The target is a bacterial cysteine methyltransferase.

Target sequence: MDRAQFYKEVYSITKEIPYGNVFTYGKIAQLIGNPQYSRMVGQALSYAPKEEDLPCHRVVNSQGRLVPSWQKQKELLEKEGITFKRNGCVNMSKHLWDITGSLTSTIGISPTSATWQ

Starting nanobody, numbered sequentially along the chain: QVQLVESGGALVQPGGSLRLSCAASGFTSGVLFERWYRQAPGKEREWVAYIGISPGNTSYEDSVKGRFTISRDDARNTVYLQMNSLKPEDTAVYYCAKRYLLPDGSVFESWGQGTQVTVSS

Predicted complex (target, then binder):
Amino acid sequence: MDRAQFYKEVYSITKEIPYGNVFTYGKIAQLIGNPQYSRMVGQALSYAPKEEDLPCHRVVNSQGRLVPSWQKQKELLEKEGITFKRNGCVNMSKHLWDITGSLTSTIGISPTSATWQ
Amino acid sequence: QVQLVESGGALVQPGGSLRLSCAASGFTSGVLFERWYRQAPGKEREWVAYIGISPGNTSYEDSVKGRFTISRDDARNTVYLQMNSLKPEDTAVYYCAKRYLLPDGSVFESWGQGTQVTVSS
């Protein structure tokens, strides 16, 4: 997969993250088929085109840690009802997007039987 | 066990239109997103269009923007590529691909065999 295609896939998945939910760099990388490339996901989001209006603030690390240099990220998430632990990380058990509930199923197949962690 | 079959490729004149179809058959888990690629003779396969989990989440290669439209019929498990204002440089074999999220959290990708589009006067 070339870099341009990887970036487009990152942006497309990020666009799907619902209001009031978060997702992780690692899970995005996993859905792209390159689970080792979570840092490259972060790089792609740092270059996100402004005209795409992507919800990049909804992407956090696996422990719910925000981008340290992005002062407004917490405010944006709080406006969406996201709650935080005392250590400043997102309460992931409450807010992590369950993508299986959003998937289009092949006729008659429910995506809800899988454990997504 | 997922098979993808593209159809709709044909010989058309410049300025013409075609609608490609990609029908899936077999047992599948969840479909994450779907894409069209194309490959001209002697060239590398290139990405053309993308449709995500939400049908409005689409993107296109720059040379086809405004001329091609990807869409999906979930009830028929079929994705479409409407190609308008076709040009000789659109001549290629067109492939569809679908990415699936498996129950164990891994991903699986399936490809069709391709359908030939030829744009020539």

All structures and binding outcomes here are computed predictions, not measurements.

## Val107Leu

The starting design is our first reference. Its Val107, in CDR3, rests against target Leu31. Modeling suggests that the binder retains its affinity upon Val107Leu. Leucine meets the same residue, while binder Arg99 loses its packing against target Ile32. The extra carbon seems to buy nothing in this pose, so valine stays.

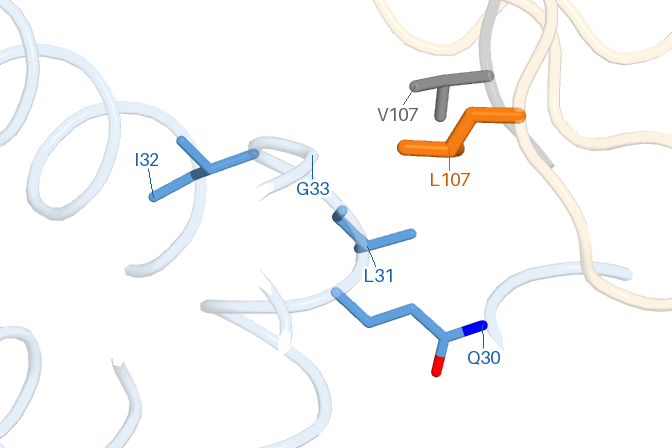
Val107Leu beside target Gln30 to Gly33, with the old side chain gray, the new one orange and target residues blue. Throughout, dashed lines are the polar contacts of just the one model drawn; the discussion ignores those that don't recur across predictions.

## Gly30Leu

Gly30 in CDR1 only grazes target Leu103. For this binder, Gly30Leu is predicted to be binding-neutral. The new side chain makes a proper hydrophobic contact with that leucine, but binder Leu101 comes away from target Leu31. Gain and loss may cancel, and the edit is dropped.

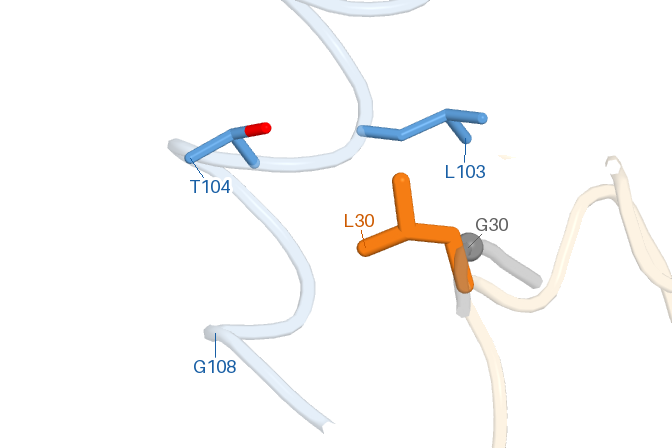
Gly30Leu with target Leu103, Thr104 and Gly108.

## Ser54Arg

Ser54 in CDR2 hydrogen-bonds to target Glu16 through both backbone and side chain. The Ser54Arg variant is a predicted hit comparable to the reference. Arginine keeps the backbone bond, lies along Glu16, bonds to its backbone and forms a salt bridge with it. The cost of desolvating and ordering a long charged side chain may offset all that. Serine stays.

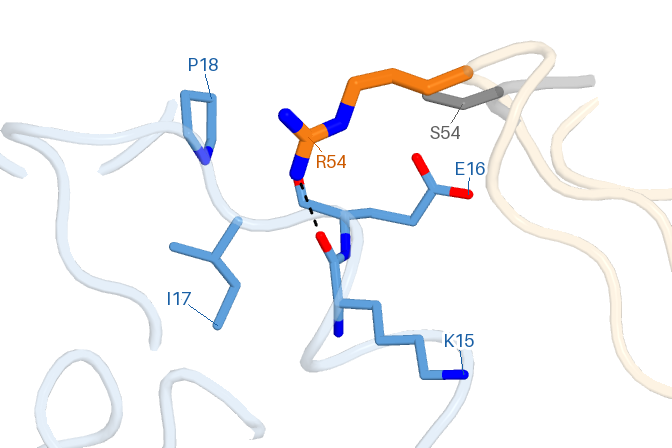
Ser54Arg with target Lys15 to Pro18.

## Ser59Asn

Ser59 in CDR2 lightly brushes target Ser12. With Ser59Asn, modeled affinity holds steady. Asparagine brushes target Lys8 instead, and target Gln5 trades packing with binder Trp47 for a hydrogen bond to binder Tyr37. That looks like an even exchange, and the reference is unchanged.

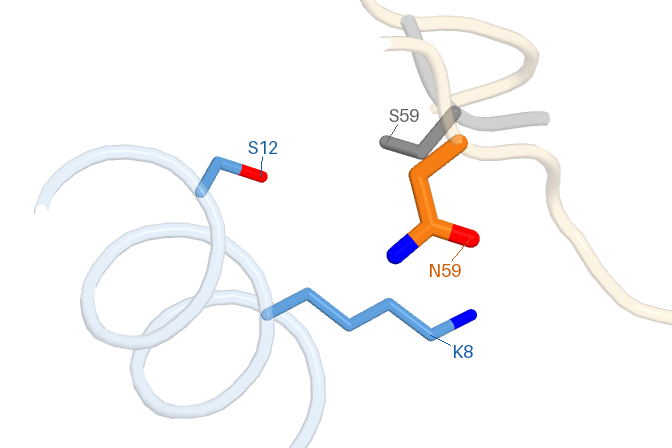
Ser59Asn with target Lys8 and Ser12.

## Pro103Met

Pro103 in CDR3 makes marginal contact with target Ala114. Pro103Met comes out neutral for predicted binding. Methionine finds no consistent partner, so its longer hydrophobic chain probably goes unused, and proline is retained.

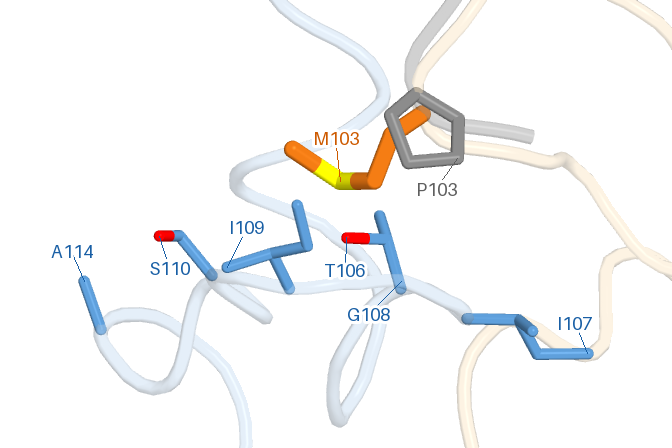
Pro103Met with target Thr106 to Ser110 and Ala114.

## Leu32Tyr

Leu32 in CDR1 sits against target Leu31 and Leu103. The binder with Leu32Tyr is predicted to be a weaker hit than the reference. Tyrosine keeps only the Leu103 contact, and binder Val107 also loses target Leu31. Binder Phe33 picks up that leucine and binder Ser59 bonds to target Ser12, but not to any net benefit. The large, polar-tipped ring may fit this aliphatic patch poorly, and it is discarded.

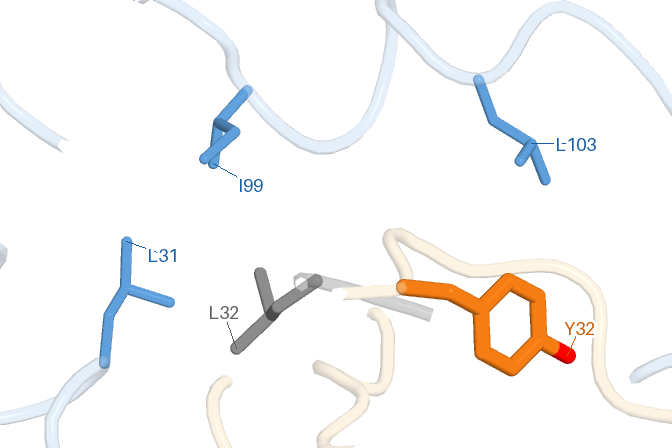
Leu32Tyr with target Leu31, Ile99 and Leu103.

## Thr28Leu

Thr28 in CDR1 just skims target Ile109. Modeling indicates that affinity is preserved upon Thr28Leu. Leucine settles against nothing on the target, which suggests the position is too peripheral to reward added hydrophobicity. Threonine stays.

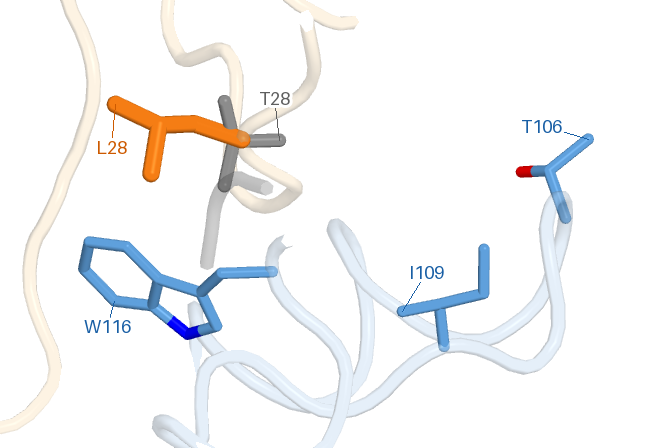
Thr28Leu with target Thr106, Ile109 and Trp116.

## Leu102Gly

Leu102 in CDR3 has no lasting contact with the target. Removing its side chain with Leu102Gly is computed to be binding-neutral. Glycine grazes target Ser113, and the backbones of binder Asp104 and Gly105 bond to target Thr115, while binder Leu101 loses target Leu31. A more flexible loop may simply be swapping contacts, and the edit is not kept.

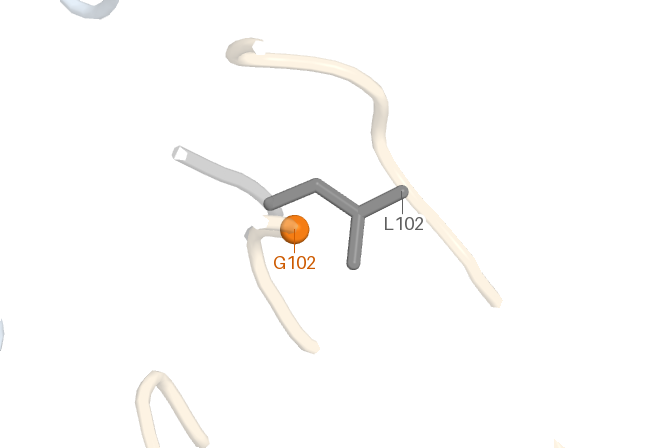
Leu102Gly, with no target residue near enough to draw.

## Tyr100Phe

Tyr100 in CDR3 does not consistently engage the target. Tyr100Phe gives a predicted hit on a par with the reference. Phenylalanine is equally uninvolved, so the hydroxyl appears irrelevant to the interface. Tyrosine remains.

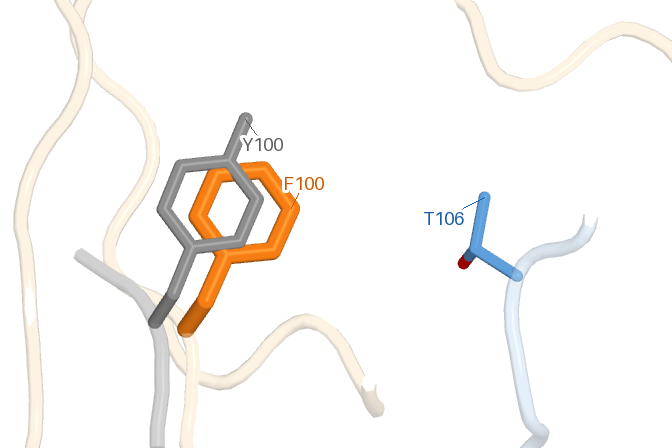
Tyr100Phe with target Thr106.

## Pro103Leu

This variant puts leucine in place of CDR3 Pro103, which only just reaches target Ala114. The binder is expected to keep its affinity upon Pro103Leu. The leucine leans on target Thr112, but this contact seems to be worth little, since methionine fares similarly without it. The reference stands.

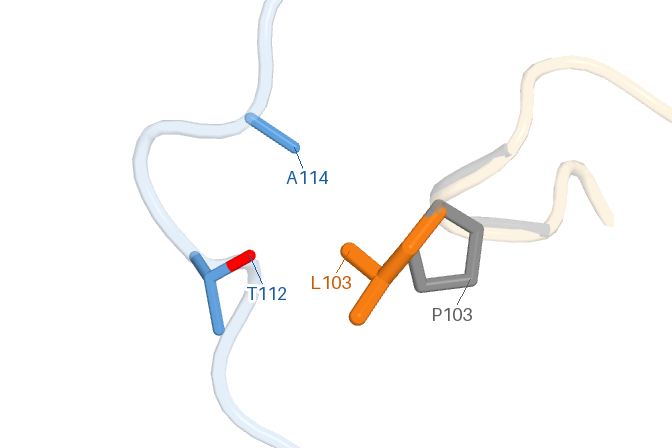
Pro103Leu with target Thr112 and Ala114.

## Tyr50Phe

Tyr50 in CDR2 lies against Ser12 on a target helix. For this binder, Tyr50Phe is predicted to help binding, and the variant becomes the reference.

The ring now covers target Lys8, Glu9 and Ser12. Binder Tyr37 gains a hydrogen bond to target Gln5 and binder Ser59 meets Lys8, although binder Ile53 loses its backbone bond to target Glu16. A hydroxyl is costly to bury without a partner, so removing it probably lets the ring sit more snugly against the carbon portions of these polar side chains.

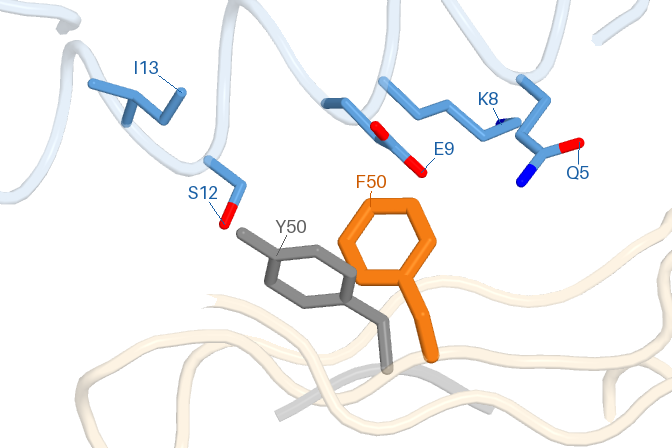
Tyr50Phe with target Gln5, Lys8, Glu9, Ser12 and Ile13.

## Ser59Lys

In the new reference, CDR2 Ser59 rests on target Lys8. Modeling suggests that the binder loses affinity upon Ser59Lys, so serine stays. Lysine forms a salt bridge with target Glu52, and binder Ile53 and Asn57 add contacts, including with target Glu16. However, binder Phe50 loses target Lys8 and Glu9, and binder Phe33 also loses Glu9. The likely lesson is that a new charge pair cannot repay disturbed aromatic packing on this helix.

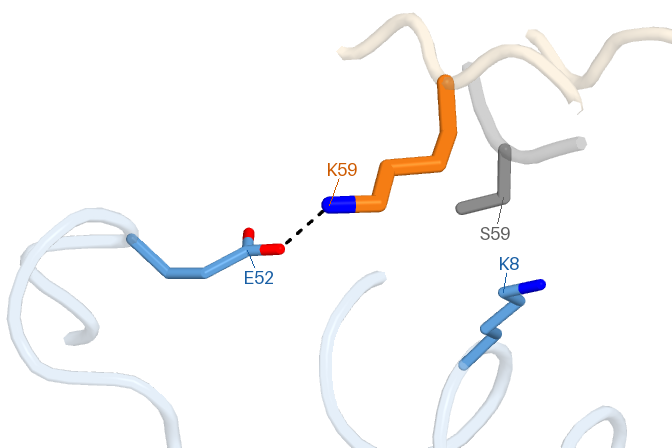
Ser59Lys with target Lys8 and Glu52.

## Phe33Tyr

Phe33 in CDR1 contacts target Glu9, Ser12 and Ile13. Phe33Tyr is predicted to hinder binding and is not carried forward. Tyrosine keeps target Ile13 and hydrogen-bonds to target Glu9 and the backbone of target Leu31. Despite some gains elsewhere, binder Phe50 again loses Lys8 and Glu9, and binder Asn57 loses a hydrogen bond to Ser12. Making room for the hydroxyl may nudge CDR2 out of its fit on the helix.

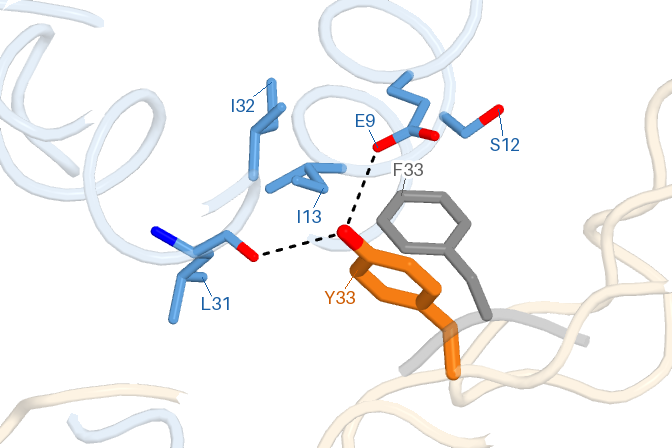
Phe33Tyr with target Glu9, Ser12, Ile13, Leu31 and Ile32.

## Leu32Ile

CDR1 Leu32 still touches target Leu31 and Leu103. The binder with Leu32Ile is a stronger predicted hit and becomes the reference, now Tyr50Phe + Leu32Ile. Isoleucine keeps only target Leu31 and nothing new appears, so the contacts do not explain the gain. Its branch next to the backbone may suit the loop's shape while avoiding the bulk of tyrosine.

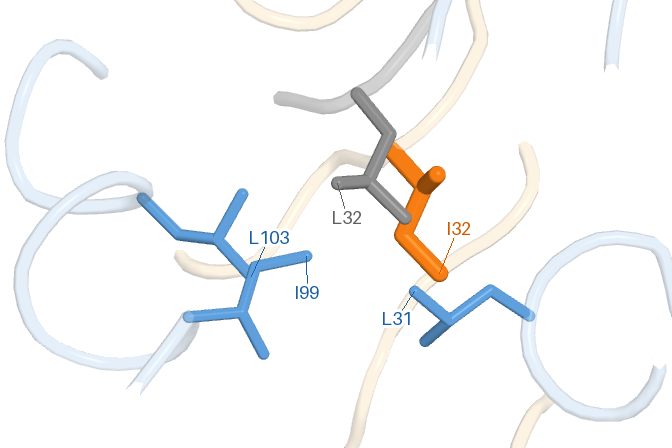
Leu32Ile with target Leu31, Ile99 and Leu103.

## Val107Leu on the current reference

CDR3 Val107 now makes only glancing contact with target Gln30, Leu31 and Gly33. Modeling suggests that the binder gains affinity upon Val107Leu, and the edit joins the reference.

Leucine settles against target Gln30 and the pose shifts. Binder Phe33 reaches target Ile32, while binder Arg35 and Arg99 hydrogen-bond to the target backbone at Ile32 and Gln30, respectively. Since the same edit is neutral in the starting design, its benefit probably depends on Tyr50Phe, Leu32Ile or both permitting this new seating.

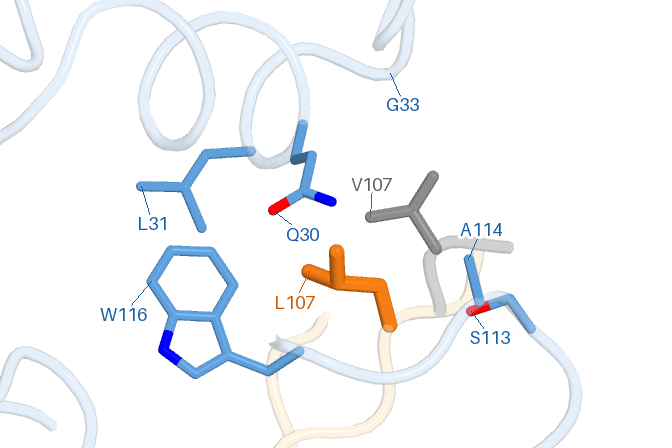
Val107Leu with target Gln30, Leu31, Gly33, Ser113, Ala114 and Trp116.

## Pro103Ser

In the shifted pose, CDR3 Pro103 faintly contacts target Thr100. Pro103Ser makes no real difference to predicted binding and is left out. Serine has no regular partner, though binder Phe27 gains contact with target Ile109. With methionine, leucine and serine all tolerated, this position seems to contribute little.

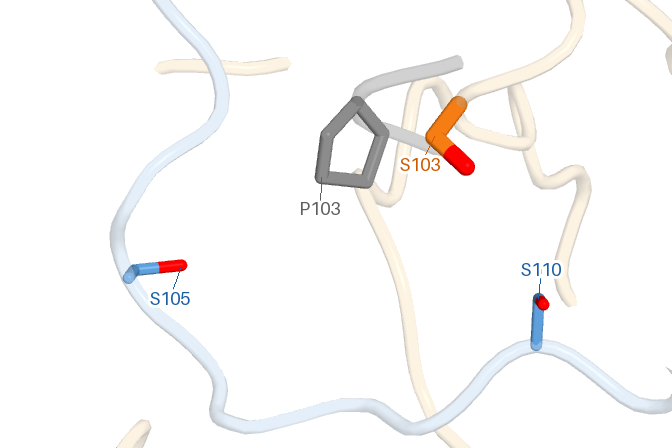
Pro103Ser with target Ser105 and Ser110.

## Tyr100Phe on the current reference

CDR3 Tyr100 still lacks a stable target contact. The Tyr100Phe variant is again a comparable hit in the predictions, so tyrosine stays. Phenylalanine finds no partner either, suggesting that the shift has not brought this position into play.

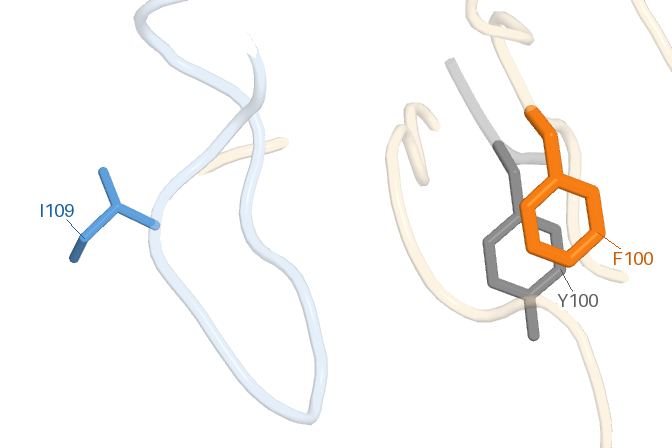
Tyr100Phe with target Ile109.

## The overall best and what the target wants

The best design is Leu32Ile + Tyr50Phe + Val107Leu. It is predicted to bind far better than the starting nanobody, and its interface is modeled with confidence.

Final sequence: QVQLVESGGALVQPGGSLRLSCAASGFTSGVIFERWYRQAPGKEREWVAFIGISPGNTSYEDSVKGRFTISRDDARNTVYLQMNSLKPEDTAVYYCAKRYLLPDGSLFESWGQGTQVTVSS

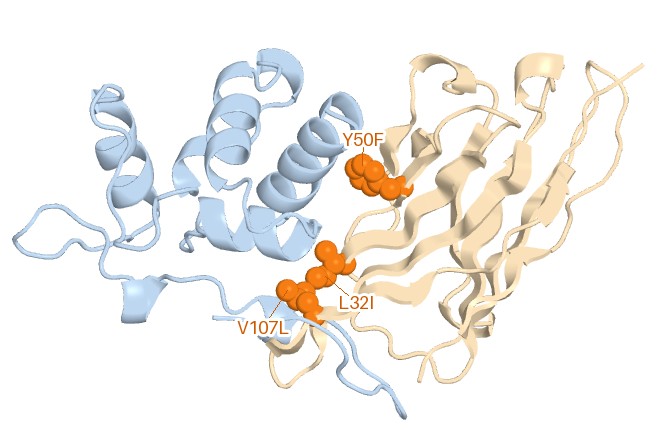
The final complex, with the target pale blue, the binder pale orange and the side chains changed by Leu32Ile + Tyr50Phe + Val107Leu as orange spheres.

The predictions favor aromatic packing along the target helix from Gln5 to Glu16. Binder positions 33 and 50 both do better with phenylalanine than tyrosine, while framework Tyr37 and Trp47 cover the Gln5 end. Polar contacts surround these rings: binder Arg35 forms a salt bridge with target Glu9, and binder Ser54 and Asn57 hydrogen-bond to target Glu16.

Around target Gln30 to Ile32 and the nearby Ile99 to Leu103, the favored side chains are mostly aliphatic. That means isoleucine at binder position 32 and, with the other two edits present, leucine at 107, supported by binder Ile53 and Leu101. Binder Arg99 adds hydrogen bonds to the target backbone.

The predictions argue against tyrosine at binder position 32 or 33 and lysine at 59. The latter two add attractive polar bonds, but Phe50 loses part of its hold on the helix. The edits tried at binder positions 28, 30, 54, 100, 102 and 103 offer no predicted gain, so judge a new contact by what happens to the packing around it.